A nanobody against the DNA-binding domain of BphR

Let's begin with an arginine. It sat on a helix of our target, the GntR-type helix-turn-helix domain of BphR from Paraburkholderia xenovorans, and the starting nanobody curled its CDR3 loop around it.

The target sequence: RSLIEATFQRLRADIVEGRLAAGSRLAIEDLKSRYEVSGGTVREALSLLVANNLVQTQAQRGFHVTPM

The starting nanobody: QVQLVESGGGVVQPGRSLRLSCAASGSTSGLFLMGWYRQAPGKQRELVASIVTKTGFTNYADSVKGRFTISRDNSKNTMYLQMNSLKPEDTAVYYCYALAFDEDDPDSDEVYKYWGQGTQVTVSS

Backbone model:
């Protein structure tokens, strides 16, 4: 299992279980600290979460957990 | 900094196929997601399909699953949408879109979104 896959699974679990609230902003610096991984690893995990509709993007507003 | 150019739209009869292409040019190294949206008259723009550039992971709207296939040629930054078994309800302007990270700062939250000009797909007799 890659570090990217592990980070994706941890982030997904935190979203699904409500530890990261629907609609909340996800900052890369905060996620790096939370999961103790590089910015590149966080970006790859976020890319998969965007593709799965668990995270949304807005221009110049970064990443957000998809609202309910 | 990224230009997206669609091609392949047209007028076809129900049950036929079309293949859309989207070529990305410019500063493409930060692209992490590409995809297709469509908009029919009087409707909101809706996601059709997307693909994660590094992994190839794909996502489809329920209305097109089993009929449409998204793919990407990594060597040319070109994405394709194969549309089979076309129905009148697929009639829309199809837009290529892409998302990119800021390549200069790997910790940046900035996401750049790019849209093509759109290509018309019309399914009618």
């Amino acid at each position: 299992r890659s570090l990217i896959e592990a980070t994706f699974q941890r982030l997904r679990a935190d979203i699904v279980e409500g530890r990261l609230a629907a609609g909340s902003r996800l900052a890369i610096e905060d996620l790096k600290s939370r999961y103790e991984v590089s910015g590149g690893t966080v970006r790859e995990a976020l890319s998969l979460l965007v593709a799965n509709n668990l995270v949304q993007t807005q221009a110049q507003r970064g990443f957000h957990v998809t609202p309910m | 900094q990224v230009q997206l150019v669609e091609s392949g739209g047209g007028v076809v009869q129900p049950g036929r196929s079309l293949r859309l292409s989207c070529a990305a040019s410019g500063s493409t190294s930060g692209l992490f997601l590409m995809g297709w949206y469509r908009q029919a008259p009087g409707k909101q723009r809706e996601l059709v399909a997307s693909i994660v550039t590094k992994t190839g992971f794909t996502n489809y709207a329920d209305s097109v699953k089993g009929r449409f296939t998204i793919s990407r040629d990594n060597s040319k930054n070109t994405m394709y949408l194969q549309m089979n078994s076309l129905k009148p309800e697929d009639t829309a302007v199809y837009y290529c879109y892409a998302l990119a990270f800021d390549e200069d700062d790997p910790d940046s939250d900035e996401v750049y979104k790019y849209w093509g000009q759109g290509t018309q797909v019309t399914v009618s007799s």

Every structure and outcome here came from computation, not measurement. Numbering runs sequentially along each chain, without an antibody scheme.

That arginine was the target's Arg43, and it hydrogen-bonded to the CDR3 backbone at binder residues 102, 105, 106 and 108. The binder's Asp107 and Asp109 formed salt bridges with target Lys32 and Arg25, while CDR1 and CDR2 lay along the helix running from target Glu44 to Asn52. Each trial edited the best design so far, the incumbent, and was judged against it.

Trial 1. Once Asp102Gln/Asp107Arg was introduced, the predicted interaction weakened. Gln102 kept the backbone hydrogen bond to target Arg43. Asp107 had paired with target Lys32 while sitting near the like-charged Glu29; Arg107 reversed this, pairing with Glu29 and confronting Lys32. Lys32 may have been the more useful partner, though neither edit was tested alone.

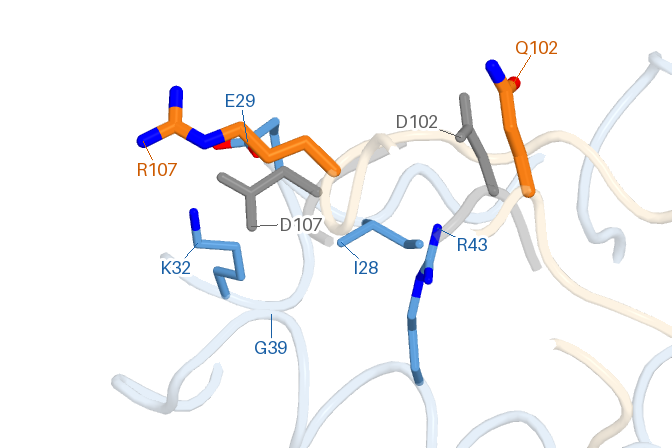
Asp107Arg and Asp102Gln near target Glu29, Lys32 and Arg43, with old side chains in gray, new ones in orange and target residues in blue. These views use one predicted model apiece and draw its polar contacts as dashes; only those that persist from model to model count as bonds in the text.

Trial 2. Now, when it came to Phe101Glu/Ser108Gly, predicted binding got far worse, and no reliable complex emerged. Phe101 had rested against target Arg43 and Phe63. Glutamate offered the arginine a counter-charge but gave up the ring, and glycine may have loosened the loop where its backbone met Arg43.

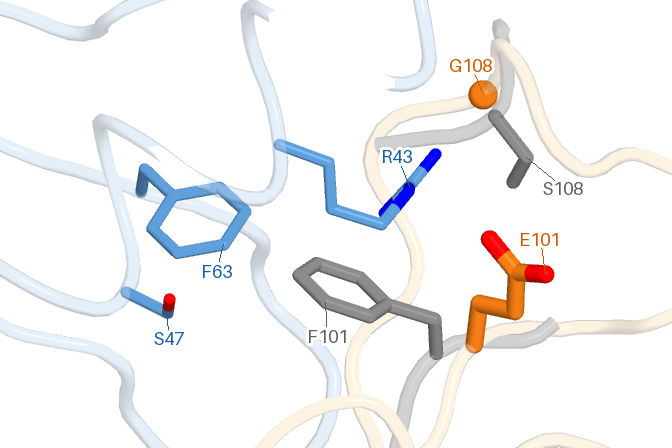
Phe101Glu and Ser108Gly beside target Arg43, Ser47 and Phe63.

Trial 3. Val111Met appeared detrimental to predicted binding. Methionine kept valine's contacts with target Thr57 and Phe63 and reached further, to Ser47 and Val50. But the nanobody moved, and its Phe32 left Ser47 and Phe63 for Arg43 and Glu44. The longer side chain may have crowded its neighbor out.

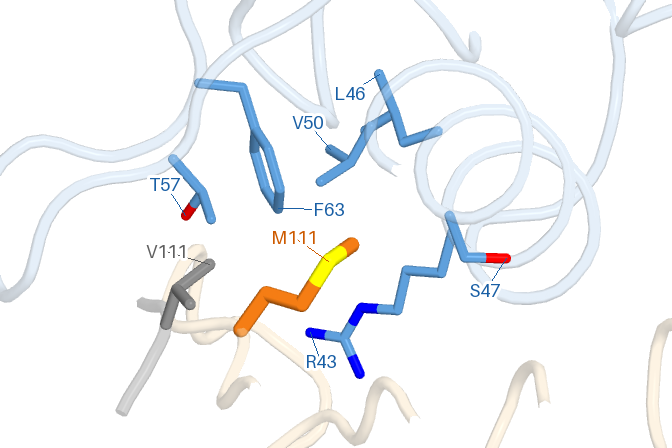
Val111Met among target Ser47, Val50, Thr57 and Phe63.

Trial 4. With Leu33Thr/Ser108Gln in place, the modelled interaction weakened. Gln108 preserved the backbone bond to target Arg43. Leu33 had leaned on target Ala51, whereas the shorter, more polar threonine only grazed Ser47, and the binder's Asn59 lost its hydrogen bond to the Ala51 backbone. That pointed, tentatively, to position 33.

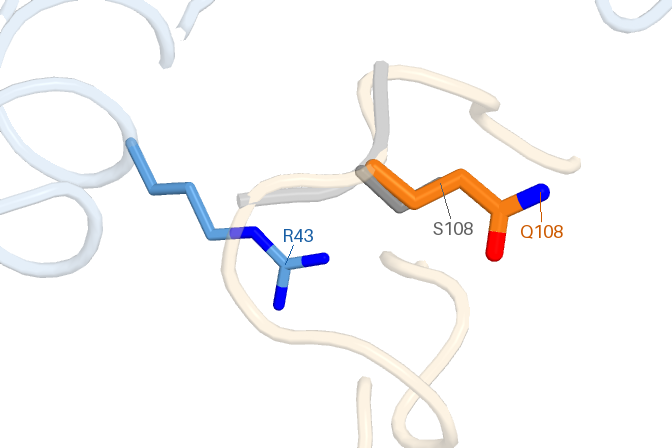
Ser108Gln next to target Arg43.

Trial 5. As for Leu33Asp/Asp107Ser, predicted binding got much worse, with no dependable placement of the nanobody. A carboxylate replaced the leucine that had covered target Ala51, and serine could not form the salt bridge to target Lys32. Either could have been costly.

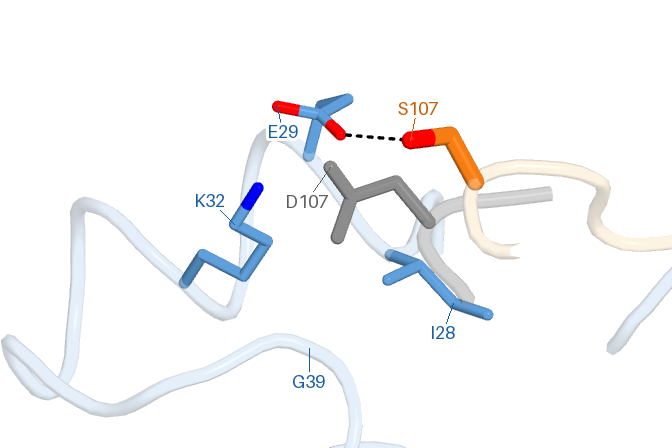
Asp107Ser near target Ile28, Glu29 and Lys32.

Trial 6. Phe32Tyr/Val52Ile appeared severely detrimental to predicted binding, and the docking became uncertain. Both original residues had touched target Ser47, with Phe32 also meeting Phe63. An added hydroxyl and an added methyl group sound modest, but there may have been little room against this helix.

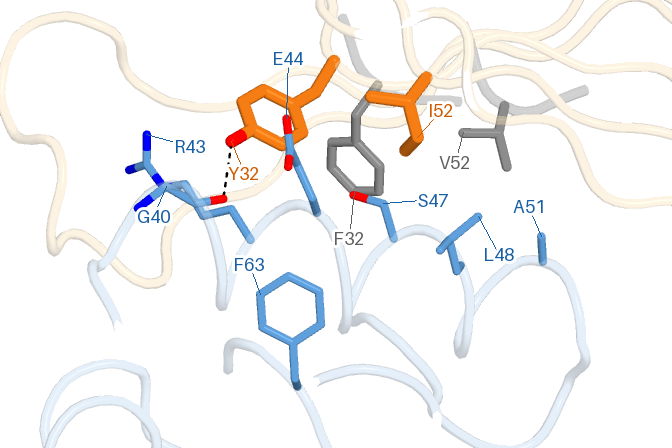
Phe32Tyr and Val52Ile around target Glu44, Ser47 and Phe63.

Trial 7. Once Phe32Asn/Phe101Asn was introduced, the computed interaction weakened. Both rings had contacted target Phe63, and neither asparagine did: Asn32 hydrogen-bonded to Ser47, and Asn101 merely brushed Arg43. The nanobody resettled, its Tyr37 bonding to the backbone of target Ala51, but the new polar contacts apparently could not repay the lost aromatic packing.

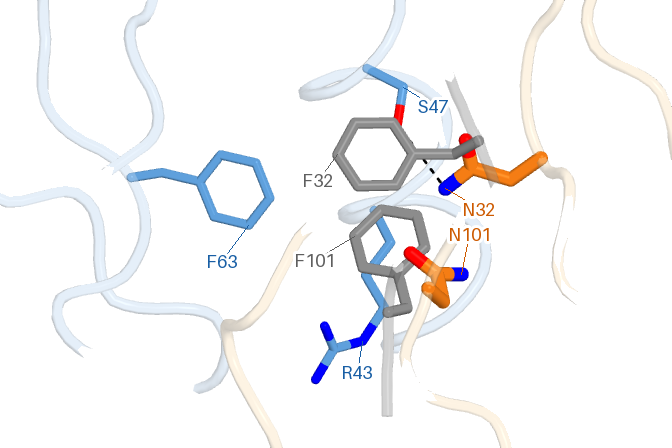
Phe32Asn and Phe101Asn beside target Arg43, Ser47 and Phe63.

Trial 8. Turning to Phe101Gly, predicted binding got worse. Glycine hardly reached target Arg43 and lost Phe63 altogether. The binder's Phe32 picked up Arg43, while its Lys54 lost a salt bridge to target Glu44. This lone edit showed that the ring at 101 mattered, probably by bridging the arginine and the phenylalanine.

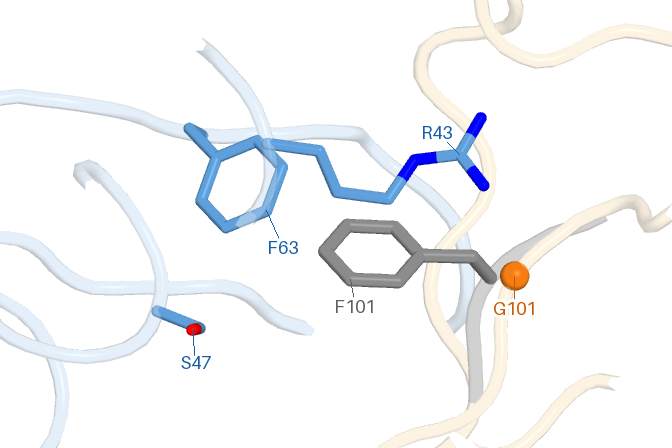
Phe101Gly facing target Arg43 and Phe63.

Trial 9. Leu33Glu/Phe57Trp appeared highly detrimental to predicted binding, leaving no trustworthy model of the complex. Leu33 had contacted target Ala51, and Phe57 had lain over Leu48, Ala51 and Asn52. Burying an acid on this uncharged surface was a plausible problem, as was the larger indole.

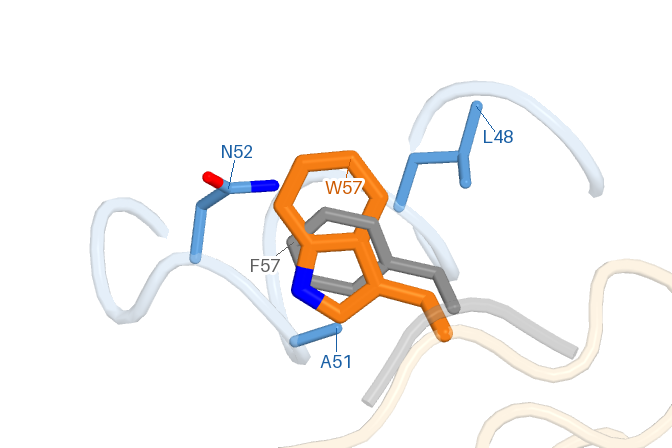
Phe57Trp over target Leu48, Ala51 and Asn52.

Trial 10. With Phe32Met/Asp102Thr introduced, the predicted interaction strengthened, and this became the incumbent. Thr102 kept the backbone bond to target Arg43. Flexible Met32 lay along target Arg43 and Glu44, away from the ring's old site at Ser47 and Phe63. The nanobody repositioned: its Leu33 moved onto Ser47 and Leu48, its Tyr37 bonded to the Ala51 backbone, and its Phe57 now met target Ile4, Glu5, Phe8 and Leu48. A similar move accompanied a loss in trial 7, so keeping Phe101 and a nonpolar residue at 32 may have mattered too.

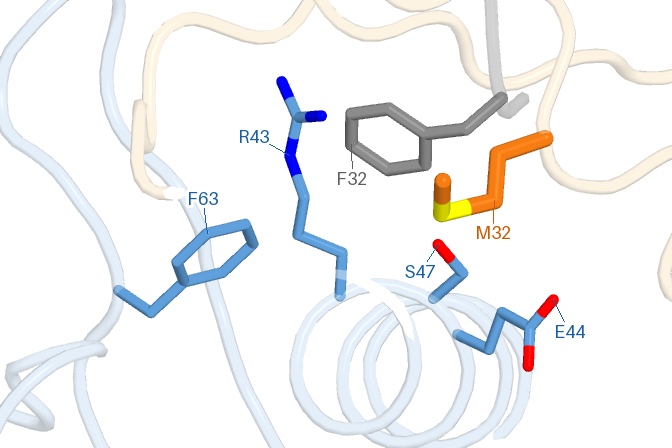
Phe32Met among target Arg43, Glu44, Ser47 and Phe63.

Trial 11. When it came to Phe57Trp/Ser108His, modelled binding got far worse. His108 retained the backbone bond to target Arg43. Trp57, however, abandoned target Ile4, Glu5 and Phe8 for Leu48, Ala51 and Asn52, and the contacts just gained by the binder's Leu33 and Tyr37 disappeared. Perhaps the indole was too large for the niche between the helices.

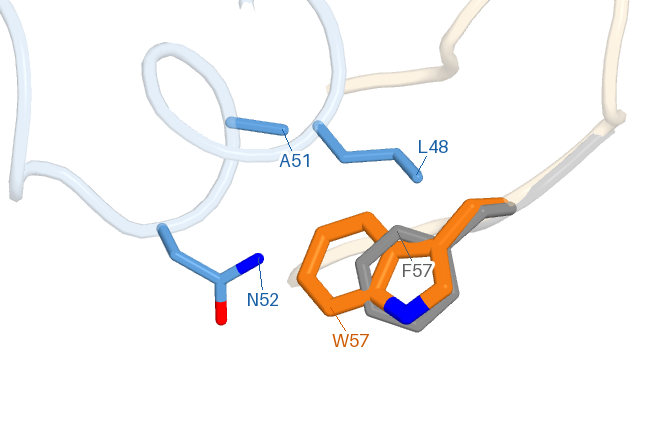
Phe57Trp near target Leu48, Ala51 and Asn52, with the old binder laid onto the new pose.

Trial 12. Pro106Thr appeared beneficial to predicted binding and was carried forward. Threonine kept proline's backbone bond to target Arg43 and also nestled against Gly39 and Gly40, where the absence of side chains allowed a close approach. The backbone of the binder's Glu103 now engaged Arg43 too, suggesting that the loop fitted better without proline's constraint.

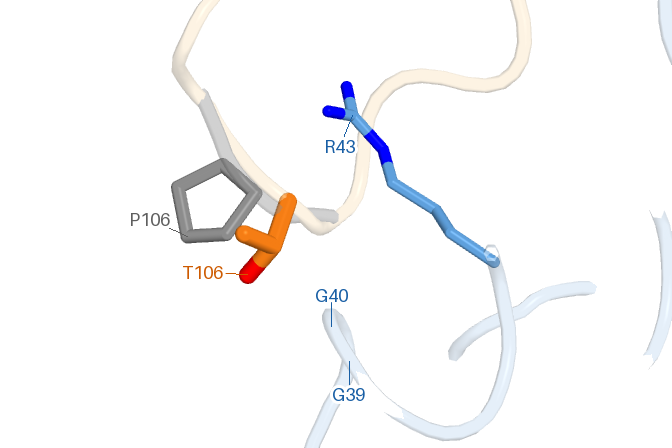
Pro106Thr against target Gly39, Gly40 and Arg43.

Trial 13. Once Phe101Thr/Glu103Leu was introduced, the predicted interaction weakened sharply, and no convincing arrangement was found. Glu103 had bonded to target Arg43 through its backbone, which leucine could in principle also do. The likelier cost, given trial 8, was removing the ring from target Arg43 and Phe63.

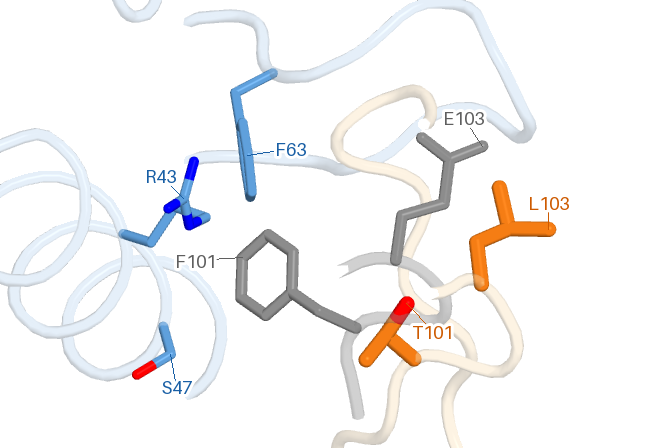
Phe101Thr and Glu103Leu around target Arg43, Ser47 and Phe63.

Trial 14. With Leu33Val/Phe101Thr, predicted binding got much worse, and again the complex could not be placed with assurance. The ring at 101 was gone, and valine shortened the side chain that had reached target Ser47 and Leu48. Shrinking both probably left too little nonpolar contact.

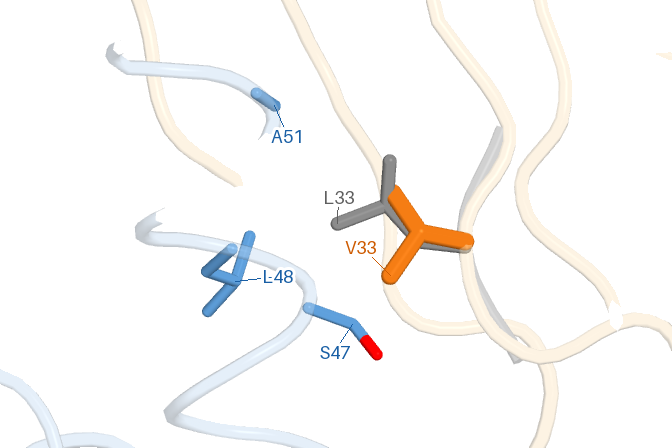
Leu33Val facing target Ser47, Leu48 and Ala51.

Trial 15. Asn59Glu/Tyr112Ser appeared beneficial to computed binding, giving a new incumbent. Asn59 had touched target Phe8 and hydrogen-bonded to Asn52; the longer glutamate gave up that bond and lay against both Phe8 and Leu48. Ser112 lost tyrosine's contact with target Gln60. Packing by the glutamate's methylene groups may have helped, but the contacts did not clearly explain the gain.

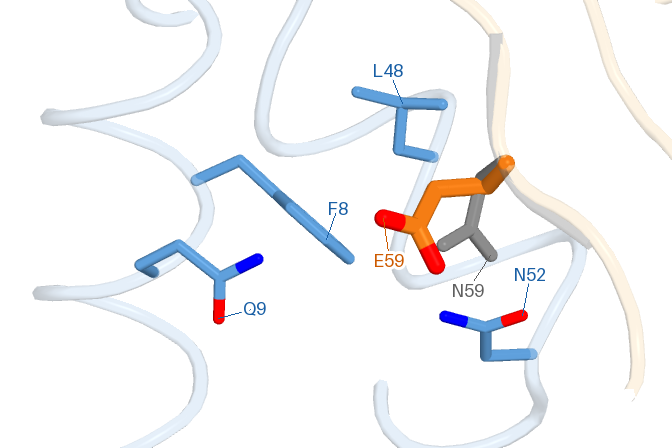
Asn59Glu among target Phe8, Leu48 and Asn52.

Trial 16. After Leu33Tyr/Tyr97Phe was introduced, the modelled interaction weakened greatly. Tyr33 added target Ala51 to leucine's contacts with Ser47 and Leu48, while Phe97 lost tyrosine's faint touch on Val50 and Ala51. The binder's Leu47 also came away from target Asn52. Crowding at 33 was possible, though these small differences hardly accounted for the drop.

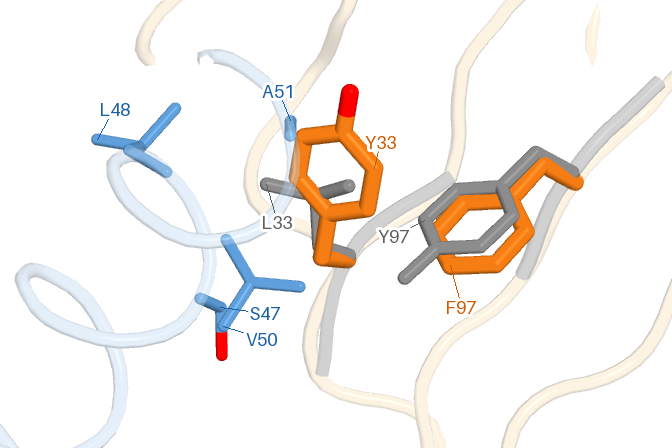
Leu33Tyr and Tyr97Phe along target Ser47, Leu48, Val50 and Ala51.

Trial 17. Now, for Asp107Pro/Asp109Leu, predicted binding got far worse. The salt bridges to target Lys32 and Arg25 both vanished. Pro107 made no lasting contact, and Leu109 kept target Phe63 but lost Gly62. Binder residues 103 and 105 also released Arg43, so the acids may have held the loop in place, or proline may have distorted it.

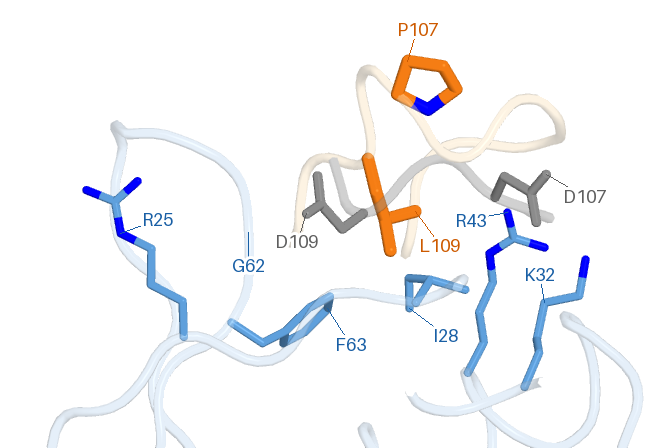
Asp109Leu and Asp107Pro near target Arg25, Lys32, Arg43 and Phe63.

Trial 18. Met32Phe/Lys54Leu appeared strongly detrimental to predicted binding. Leu54 settled against target Glu44, which lysine had only skimmed. Phe32 left Arg43 and Glu44 for its original site at Ser47 and Phe63, and the nanobody moved, undoing the contacts its Leu33 and Tyr37 had gained in trial 10. That suggested position 32 helped set the docking, although both trials carried a second edit.

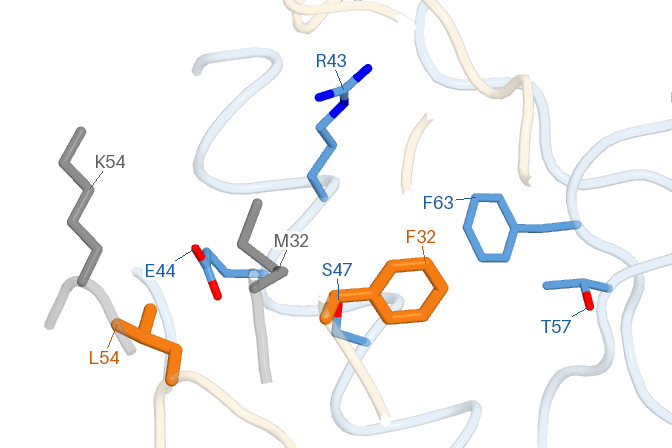
Met32Phe and Lys54Leu around target Arg43, Glu44, Ser47 and Phe63.

Trial 19. Once Leu99Ile/Glu103Tyr was introduced, the predicted interaction persisted essentially unaltered, and the incumbent stayed. Ile99 kept leucine's contact with target Val50 and added Ser47. Tyr103 made the same backbone bond to target Arg43 as glutamate, consistent with the main chain doing the work there.

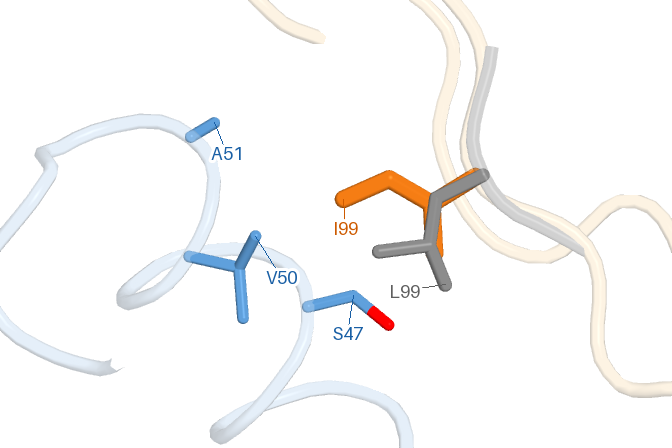
Leu99Ile beside target Ser47, Val50 and Ala51.

So the best design was the one from trial 15, carrying Phe32Met/Asn59Glu/Asp102Thr/Pro106Thr/Tyr112Ser. Its interface was modelled with confidence, and its predicted binding was far better than that of the starting nanobody.

The final sequence: QVQLVESGGGVVQPGRSLRLSCAASGSTSGLMLMGWYRQAPGKQRELVASIVTKTGFTEYADSVKGRFTISRDNSKNTMYLQMNSLKPEDTAVYYCYALAFTEDDTDSDEVSKYWGQGTQVTVSS

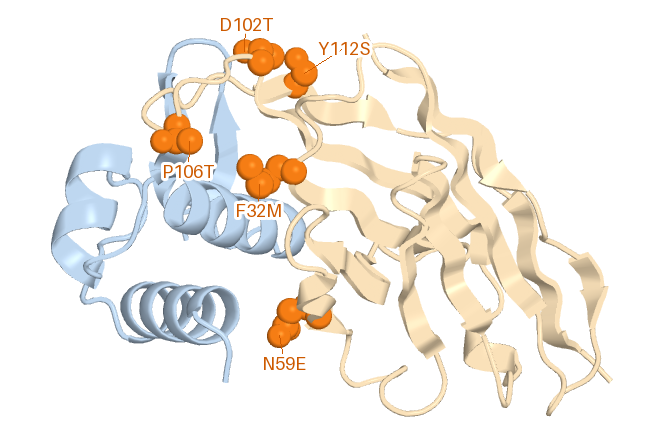
The whole final complex, with the target in pale blue, the binder in pale orange and side chains that differ from the start as orange spheres.

What, then, did this target want? The predictions favored a CDR3 that surrounded target Arg43 with backbone hydrogen bonds, with phenylalanine at binder position 101 against Arg43 and Phe63, and threonine at 106 against Gly39 and Gly40. They favored keeping aspartates at 107 and 109, opposite target Lys32 and Arg25, and a compact valine at 111 by Thr57.

Along the helices, they favored nonpolar side chains of measured size: methionine at binder position 32 along target Arg43 and Glu44, leucine at 33 on Ser47 and Leu48, and phenylalanine at 57 among Ile4, Phe8 and Leu48. The binder's framework Tyr37 bonded to the backbone of target Ala51, and its Glu59 lay against Phe8 and Leu48.

The predictions argued against removing the ring at 101 or putting methionine at 111. On the evidence of paired edits only, they also disfavored replacing Leu33, particularly with an acid, putting an aromatic ring back at 32, enlarging 57 to tryptophan, and giving up the CDR3 salt bridges. Touching more of the target was not, by itself, enough to improve predicted binding.